Swaps on a minibinder for an Hpt domain-containing protein

The target is an Hpt domain-containing protein from Ignavibacteria, and the sequence shown may be one domain of it.

Target sequence: MRNNLNSAEFKYIRLDYLDELTGGDEEIMEEMLKLFLENTPVSLKNLGELCTQKNYEELKKAAHKFKPTLSYVGILELEGVVPEIEKLAGEADPEGKIPELLKELAFYCEKGVQEISSYFNKKQE

Starting minibinder, which serves as the first reference: SRRERNRQIARAVMDVVKKYGLFEELLELAQQLIRARTPAEIAAVVQEAQRLGEDVLEALQELLRQQ

The structures and binding effects described here are all computed predictions; none of them has been measured.

Problem: Could I trouble you to assess whether Q47->E, on helix 3 of the binder, makes the starting design a better or a worse binder?

Solution: Neither; the predicted binding stays comparable, and the reference keeps Q47. The glutamine has no steady contact with the target, and the glutamate that replaces it has none either. The swap adds a negative charge, but apparently too far from the target to matter much.

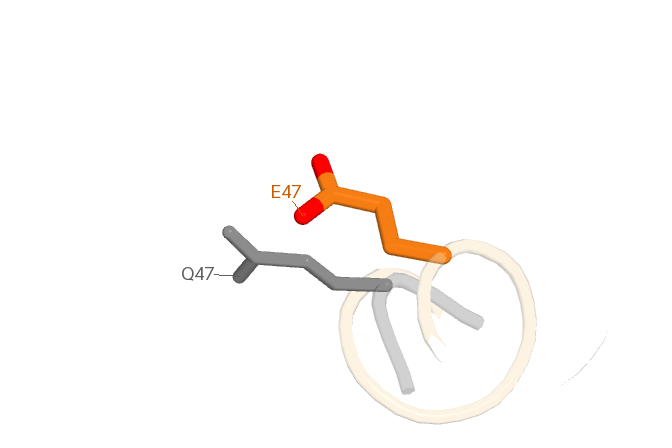
Close-up of Q47->E, with the old side chain in gray and the new one in orange; no target residue is close enough to be drawn. In every panel, a dashed line is a polar contact in that particular model; only those that persist from model to model count as bonds in the text.

Problem: Before I put M14->W on the order sheet, tell me: does this helix 1 swap hurt binding to the target?

Solution: Yes, predicted binding suffers badly, and M14 stays in the reference. The methionine packs against the target's E31, M32 and L35, a patch that is partly greasy and partly charged. With tryptophan the model no longer settles on a reliable placement of the binder, so no new contacts can be read. A likely reason is size: the bulky, rigid ring system may not fit where a slim, flexible chain does.

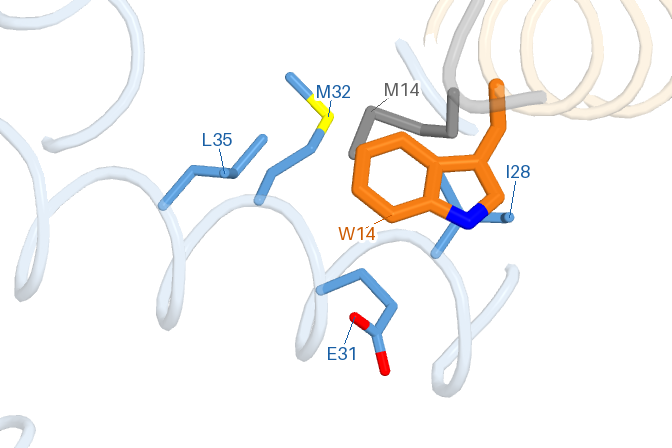
Close-up of M14->W, with the target's I28, E31, M32 and L35.

Problem: How would you characterise the impact of M14->F, a smaller aromatic at the same position, on the bound state?

Solution: The bound state is predicted to be strongly destabilised, so the reference again keeps M14. This one is harder to read. F14 still packs on the target's E31, M32 and L35, and adds I28. Elsewhere, the binder's R11 trades its salt bridge with E31 for one with D25, and the binder's R35 gains an H-bond to Y17. That list looks no poorer than before, so the contacts don't account for the loss. A rigid ring may simply suit this spot less well than methionine's flexible chain.

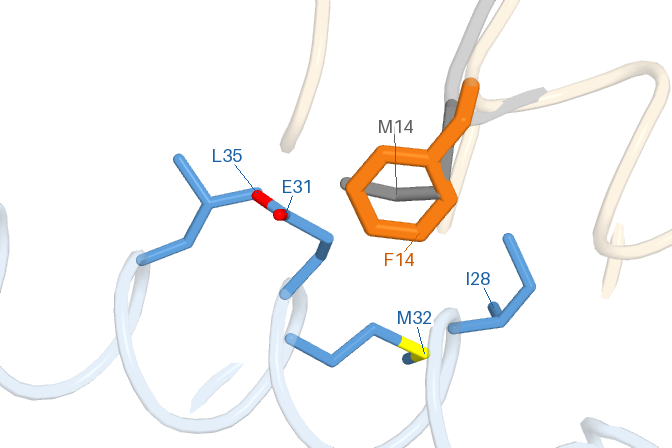
Close-up of M14->F, with the target's I28, E31, M32 and L35.

Problem: Briefly: K18->L, further along helix 1, and binding?

Solution: Impairs it, by a large margin in the prediction, and the reference holds on to K18. The lysine forms a salt bridge with the target's E31. Leucine carries no charge and cannot do that, and the modelled complex loses its well-defined arrangement. The inference is that a positive charge suits this spot beside an acidic residue, where a greasy side chain does not.

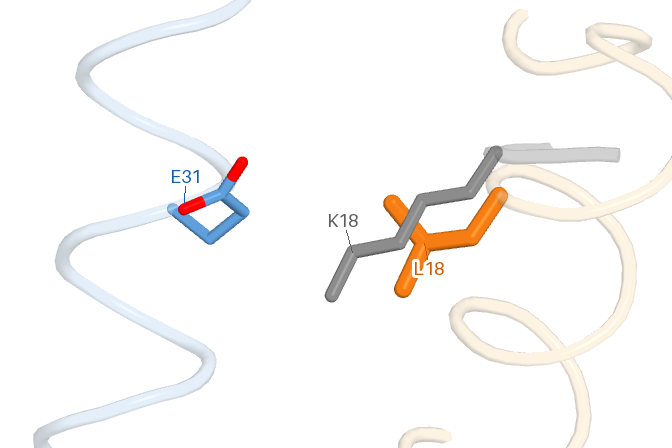
Close-up of K18->L, with the target's E31.

Problem: Could you assess whether E24->I, on helix 2, turns the reference into a better or a worse binder?

Solution: A worse binder, according to the prediction, so E24 stays. The glutamate lies against the target's K65, a pairing of opposite charges. Isoleucine leaves K65 and packs on the target's P68 and Y72 instead. New greasy contact evidently doesn't make up for what is lost, perhaps because an acidic side chain is the better neighbour for a lysine.

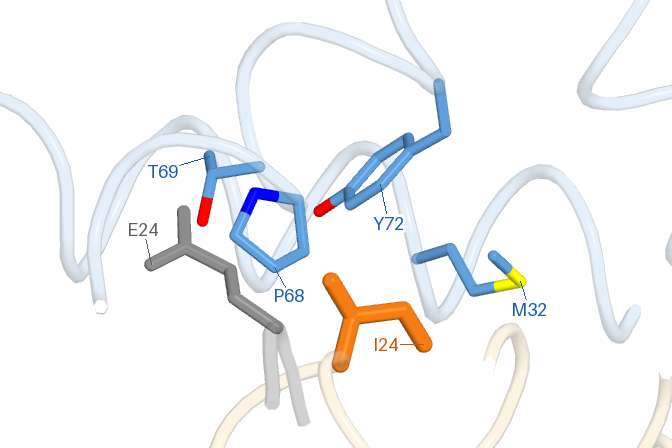
Close-up of E24->I, with the old binder laid onto the new pose and the target's M32, P68, T69 and Y72.

Problem: Before A10->G goes on the order sheet, does this helix 1 swap hurt binding?

Solution: Yes, the prediction is worse, and the reference keeps A10. The alanine's small methyl group packs on the target's T22 and I28. Glycine has no side chain to offer, and only a faint contact with I28 remains. The binder's R35 picks up an H-bond to the target's Y17, but that doesn't rescue the result. Glycine also tends to loosen a helix, which may add to the cost.

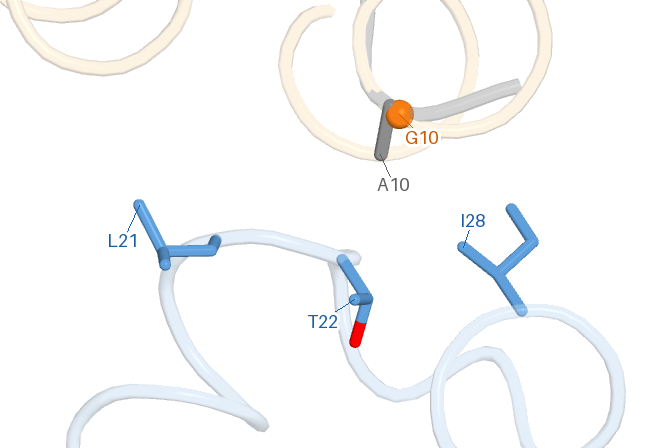
Close-up of A10->G, with the target's L21, T22 and I28.

Problem: How would you characterise the impact of A10->K, which goes from small to long and charged, on the bound state?

Solution: It is predicted to be heavily destabilised, and A10 remains. Where the alanine tucks against the target's T22 and I28, the lysine leaves the model without a dependable pose. A long, charged chain probably has no comfortable place in a spot that holds a methyl group.

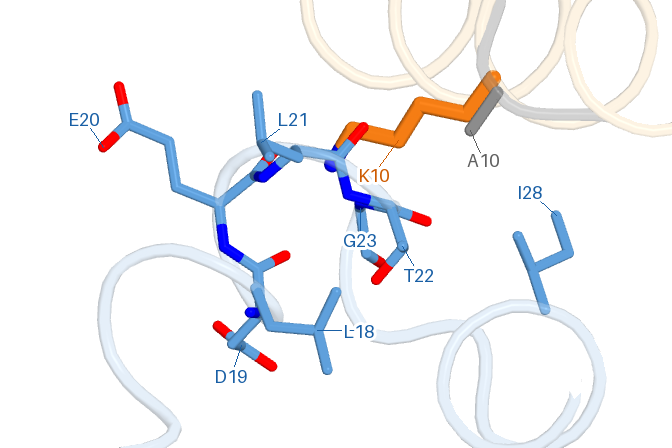
Close-up of A10->K, with the variant laid onto the earlier design's pose and the target's L18, D19, E20, L21, T22, G23 and I28.

Problem: Briefly: A30->F, on helix 2, and binding?

Solution: Improves it, in the prediction, and F30 is carried into the reference. The alanine makes no steady contact with the target, whereas the phenylalanine packs on the target's L21 and M32. Nearby, the binder's L27 adds packing on T69, Q31 gains an H-bond to the backbone of P68, and R35 gains one to Y17. A large greasy ring meeting two greasy target residues is the likeliest source of the gain.

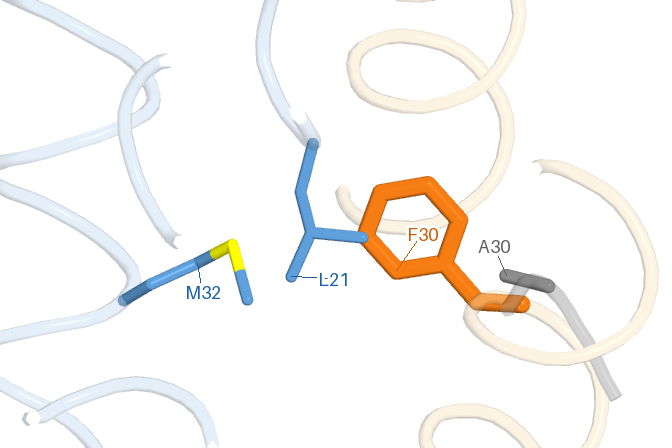
Close-up of A30->F, with the target's L21 and M32.

Problem: Could I trouble you to assess whether R3->K, near the start of helix 1, makes a better or a worse binder?

Solution: Neither; predicted binding is about the same, and the reference keeps R3. The arginine has a salt bridge with the target's D19, an H-bond to the backbone of G23, and packing on G23. Lysine keeps only the packing. Since the modelled losses cost so little, those polar contacts may contribute only modestly, and the positive charge that both residues share may be enough near D19.

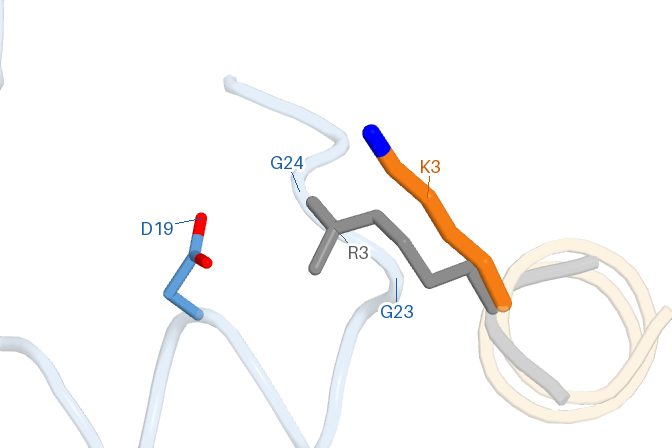
Close-up of R3->K, with the target's D19, G23 and G24.

Problem: Before I order K18->Y, tell me: does it hurt binding to the target?

Solution: Yes, and the predicted loss is large, so K18 stays. As with leucine, the salt bridge to the target's E31 has no replacement and the model finds no trustworthy pose. Tyrosine is polar at its tip but uncharged, which fits the idea that this position favors a positive charge.

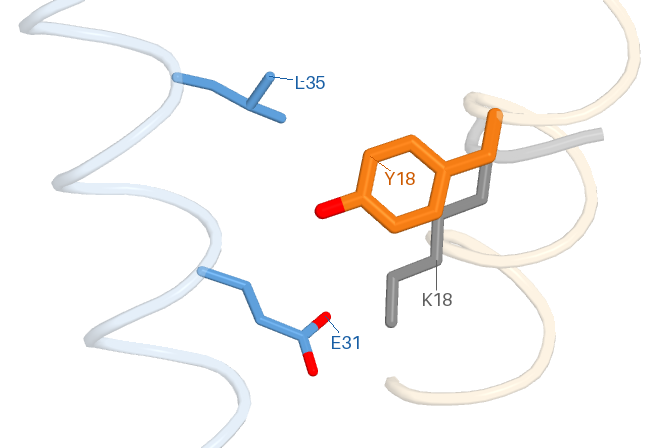
Close-up of K18->Y, with the target's E31 and L35.

Problem: How would you characterise the impact of R51->A, on helix 3, on the bound state?

Solution: The bound state is predicted to be stabilised, and A51 joins F30 in the reference. Neither the arginine nor the alanine has a steady contact with the target, so the interface offers no direct explanation. The swap removes a positive charge and a long chain; any benefit may come through the binder itself, but that remains a guess.

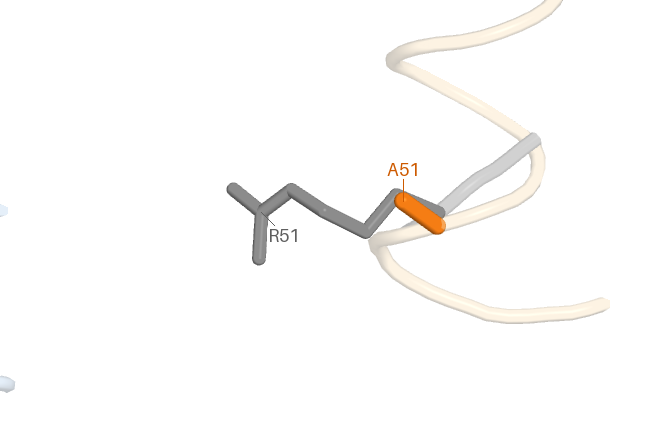
Close-up of R51->A; no target residue is close enough to be drawn.

Problem: Briefly: E24->Y and binding?

Solution: Impairs it, the prediction says, and E24 is retained. In the current reference, E24 has an H-bond to the target's S43 as well as packing on K65. Tyrosine keeps both and adds packing on N39 and an H-bond to that residue's backbone. The binder's F23 also reaches N39, and Q31 gains an H-bond to Y17. More contacts, yet a worse result: the list doesn't explain it, though the lost negative charge beside K65 is a plausible factor.

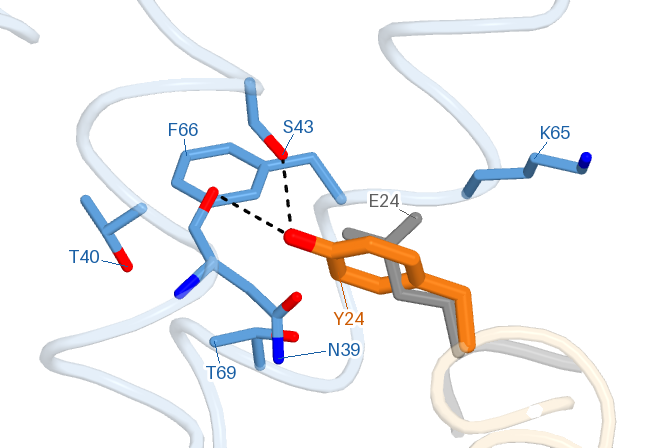
Close-up of E24->Y, with the target's N39, T40, S43, K65, F66 and T69.

Problem: Does A10->V, a modest increase in greasy bulk, turn the reference into a better or a worse binder?

Solution: A much worse binder, by prediction, and A10 stays. Valine still packs on the target's T22 and I28, but its surroundings shift. The binder's M14 loses L35, F30 loses M32, and R11 swaps its salt bridge with E31 for one with D25, while R2 gains a salt bridge with E20. The extra bulk probably disturbs the close fit here, at the expense of good packing nearby.

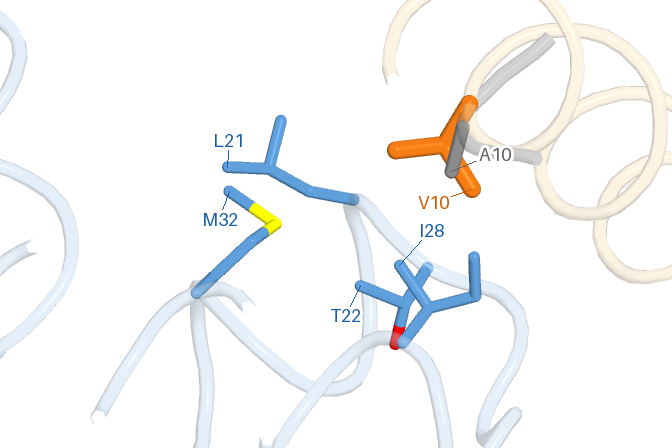
Close-up of A10->V, with the target's L21, T22, I28 and M32.

Problem: Before E24->F goes on the order sheet, tell me: does it hurt binding?

Solution: Yes, severely in the prediction, and the reference keeps E24. The H-bond to the target's S43 and the packing on K65 both disappear, and the phenylalanine packs on T69 and Y72 instead. The binder's Q31 also loses its H-bond to the backbone of P68. As with isoleucine, greasy contact seems a poor exchange for an acidic side chain near K65.

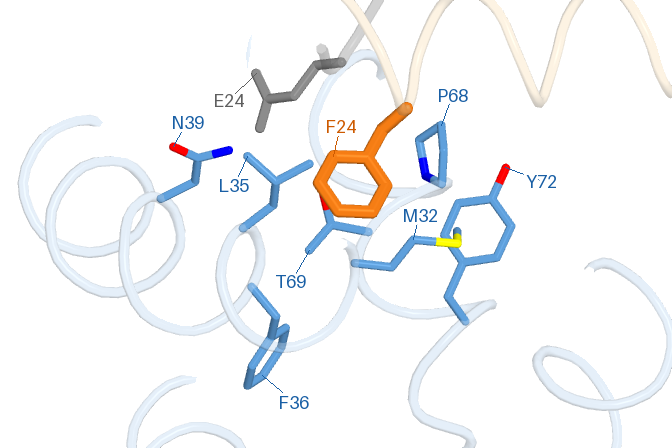
Close-up of E24->F, with the target's M32, L35, F36, N39, P68, T69 and Y72.

Problem: How would you characterise the impact of K18->R, which keeps the positive charge, on the bound state?

Solution: It is essentially unaltered in the prediction, so K18 stays. In the current reference the lysine has no steady contact with the target, while the arginine forms a salt bridge with E31. The binder's R11, however, gives up its own salt bridge with E31 and turns to D25. The charges are rearranged rather than clearly added to, which may be why little changes.

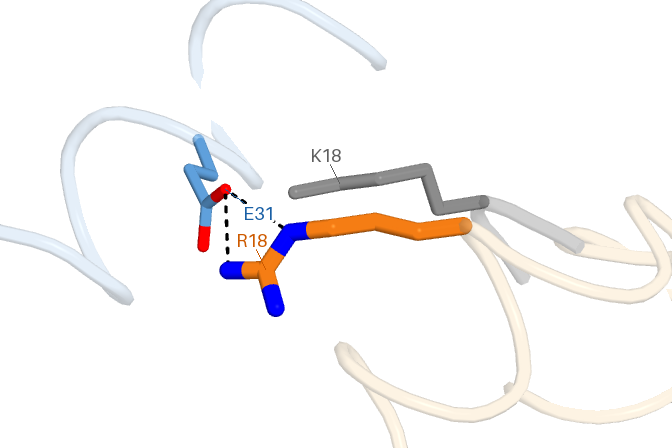
Close-up of K18->R, with the target's E31.

Problem: Briefly: N6->L, on helix 1, and binding?

Solution: Impairs it, as predicted, and N6 remains. The asparagine's side chain makes an H-bond to the backbone of the target's E20. Leucine cannot, and has only slight contact with E20, L21, T22 and G23. New salt bridges from the binder's R2 to E20 and K18 to E31 don't compensate, and F30 loses its packing on M32. Losing a polar group that the backbone can pair with is the likely cost.

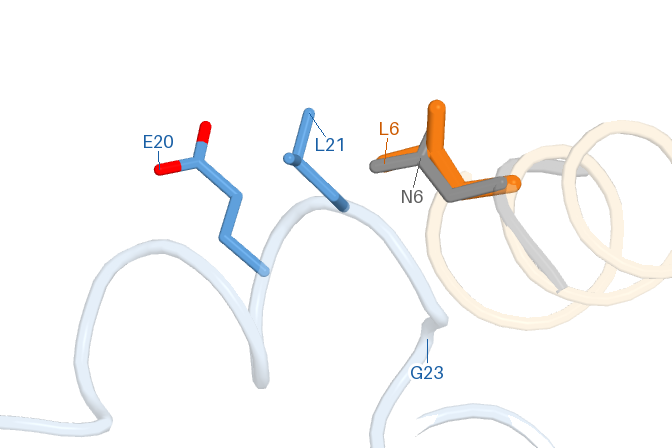
Close-up of N6->L, with the target's E20, L21 and G23.

Problem: Could you assess whether A10->N makes a better or a worse binder?

Solution: A far worse one, the prediction indicates, and A10 stays. The alanine's packing on the target's T22 and I28 gives way to a model with no clear binding arrangement. Asparagine is both larger and polar, and neither trait seems welcome at this snug, greasy contact.

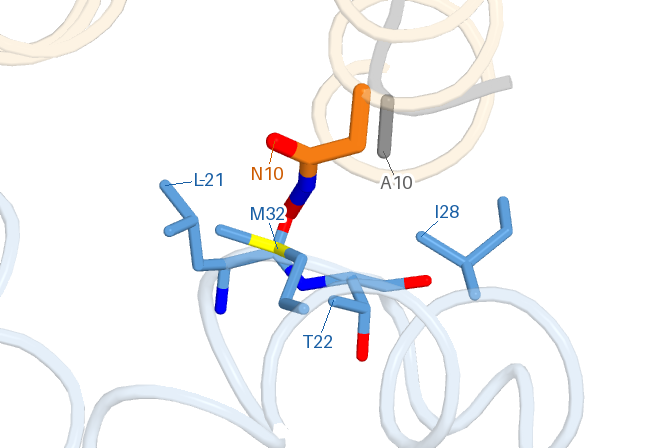
Close-up of A10->N, with the target's L21, T22, I28 and M32.

Problem: Before I put L52->Q, on helix 3, on the order sheet, tell me: does it hurt binding to the target?

Solution: No, it is predicted to help, and Q52 enters the reference. Neither side chain has a steady contact with the target, so the contacts leave the gain unexplained. Exchanging a greasy residue for a polar one may suit the binder's own structure or surface, but nothing here tests that.

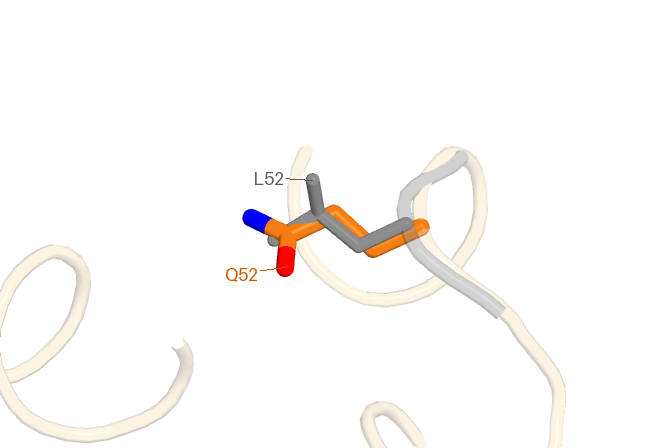
Close-up of L52->Q; no target residue is close enough to be drawn.

The overall best is therefore the starting design with A30->F, R51->A and L52->Q together. It is predicted to bind far better than the start, in a confidently modelled complex.

Final design: SRRERNRQIARAVMDVVKKYGLFEELLELFQQLIRARTPAEIAAVVQEAQAQGEDVLEALQELLRQQ

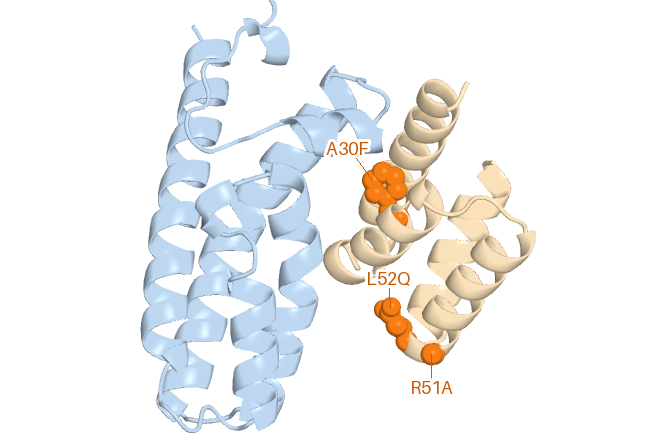
The whole final complex, with the target in pale blue, the binder in pale orange, and the side chains that differ from the start as orange spheres.

What does this target want from a binder? The predictions favor a first helix that fits closely. Position 10 should stay alanine: glycine gives too little, while valine, asparagine and lysine all do worse still. Position 14 favors methionine against E31, M32 and L35, and both aromatics tried there fare badly. Position 6 favors asparagine, which can H-bond to the backbone of E20. Position 18 favors a positive charge near E31, with lysine and arginine about equal and leucine and tyrosine to be avoided. Position 3 accepts either lysine or arginine.

On the second helix, a large aromatic at position 30 is favored, facing L21 and M32. Position 24 favors glutamate near K65; isoleucine, tyrosine and phenylalanine all lose ground, even when they gain contacts. The binder's R7, R11, F23, E25, L27 and E28 also touch the target in the final model, but no swap tests them, so their importance is only presumed.

The third helix, at the positions tried, lies away from the target. Alanine at 51 and glutamine at 52 are still favored, for reasons the contacts don't reveal, while position 47 is indifferent to glutamate. The broad caution is to avoid adding bulk where the fit is close, or trading a well-placed charge for grease, and not to judge a swap by its number of contacts alone.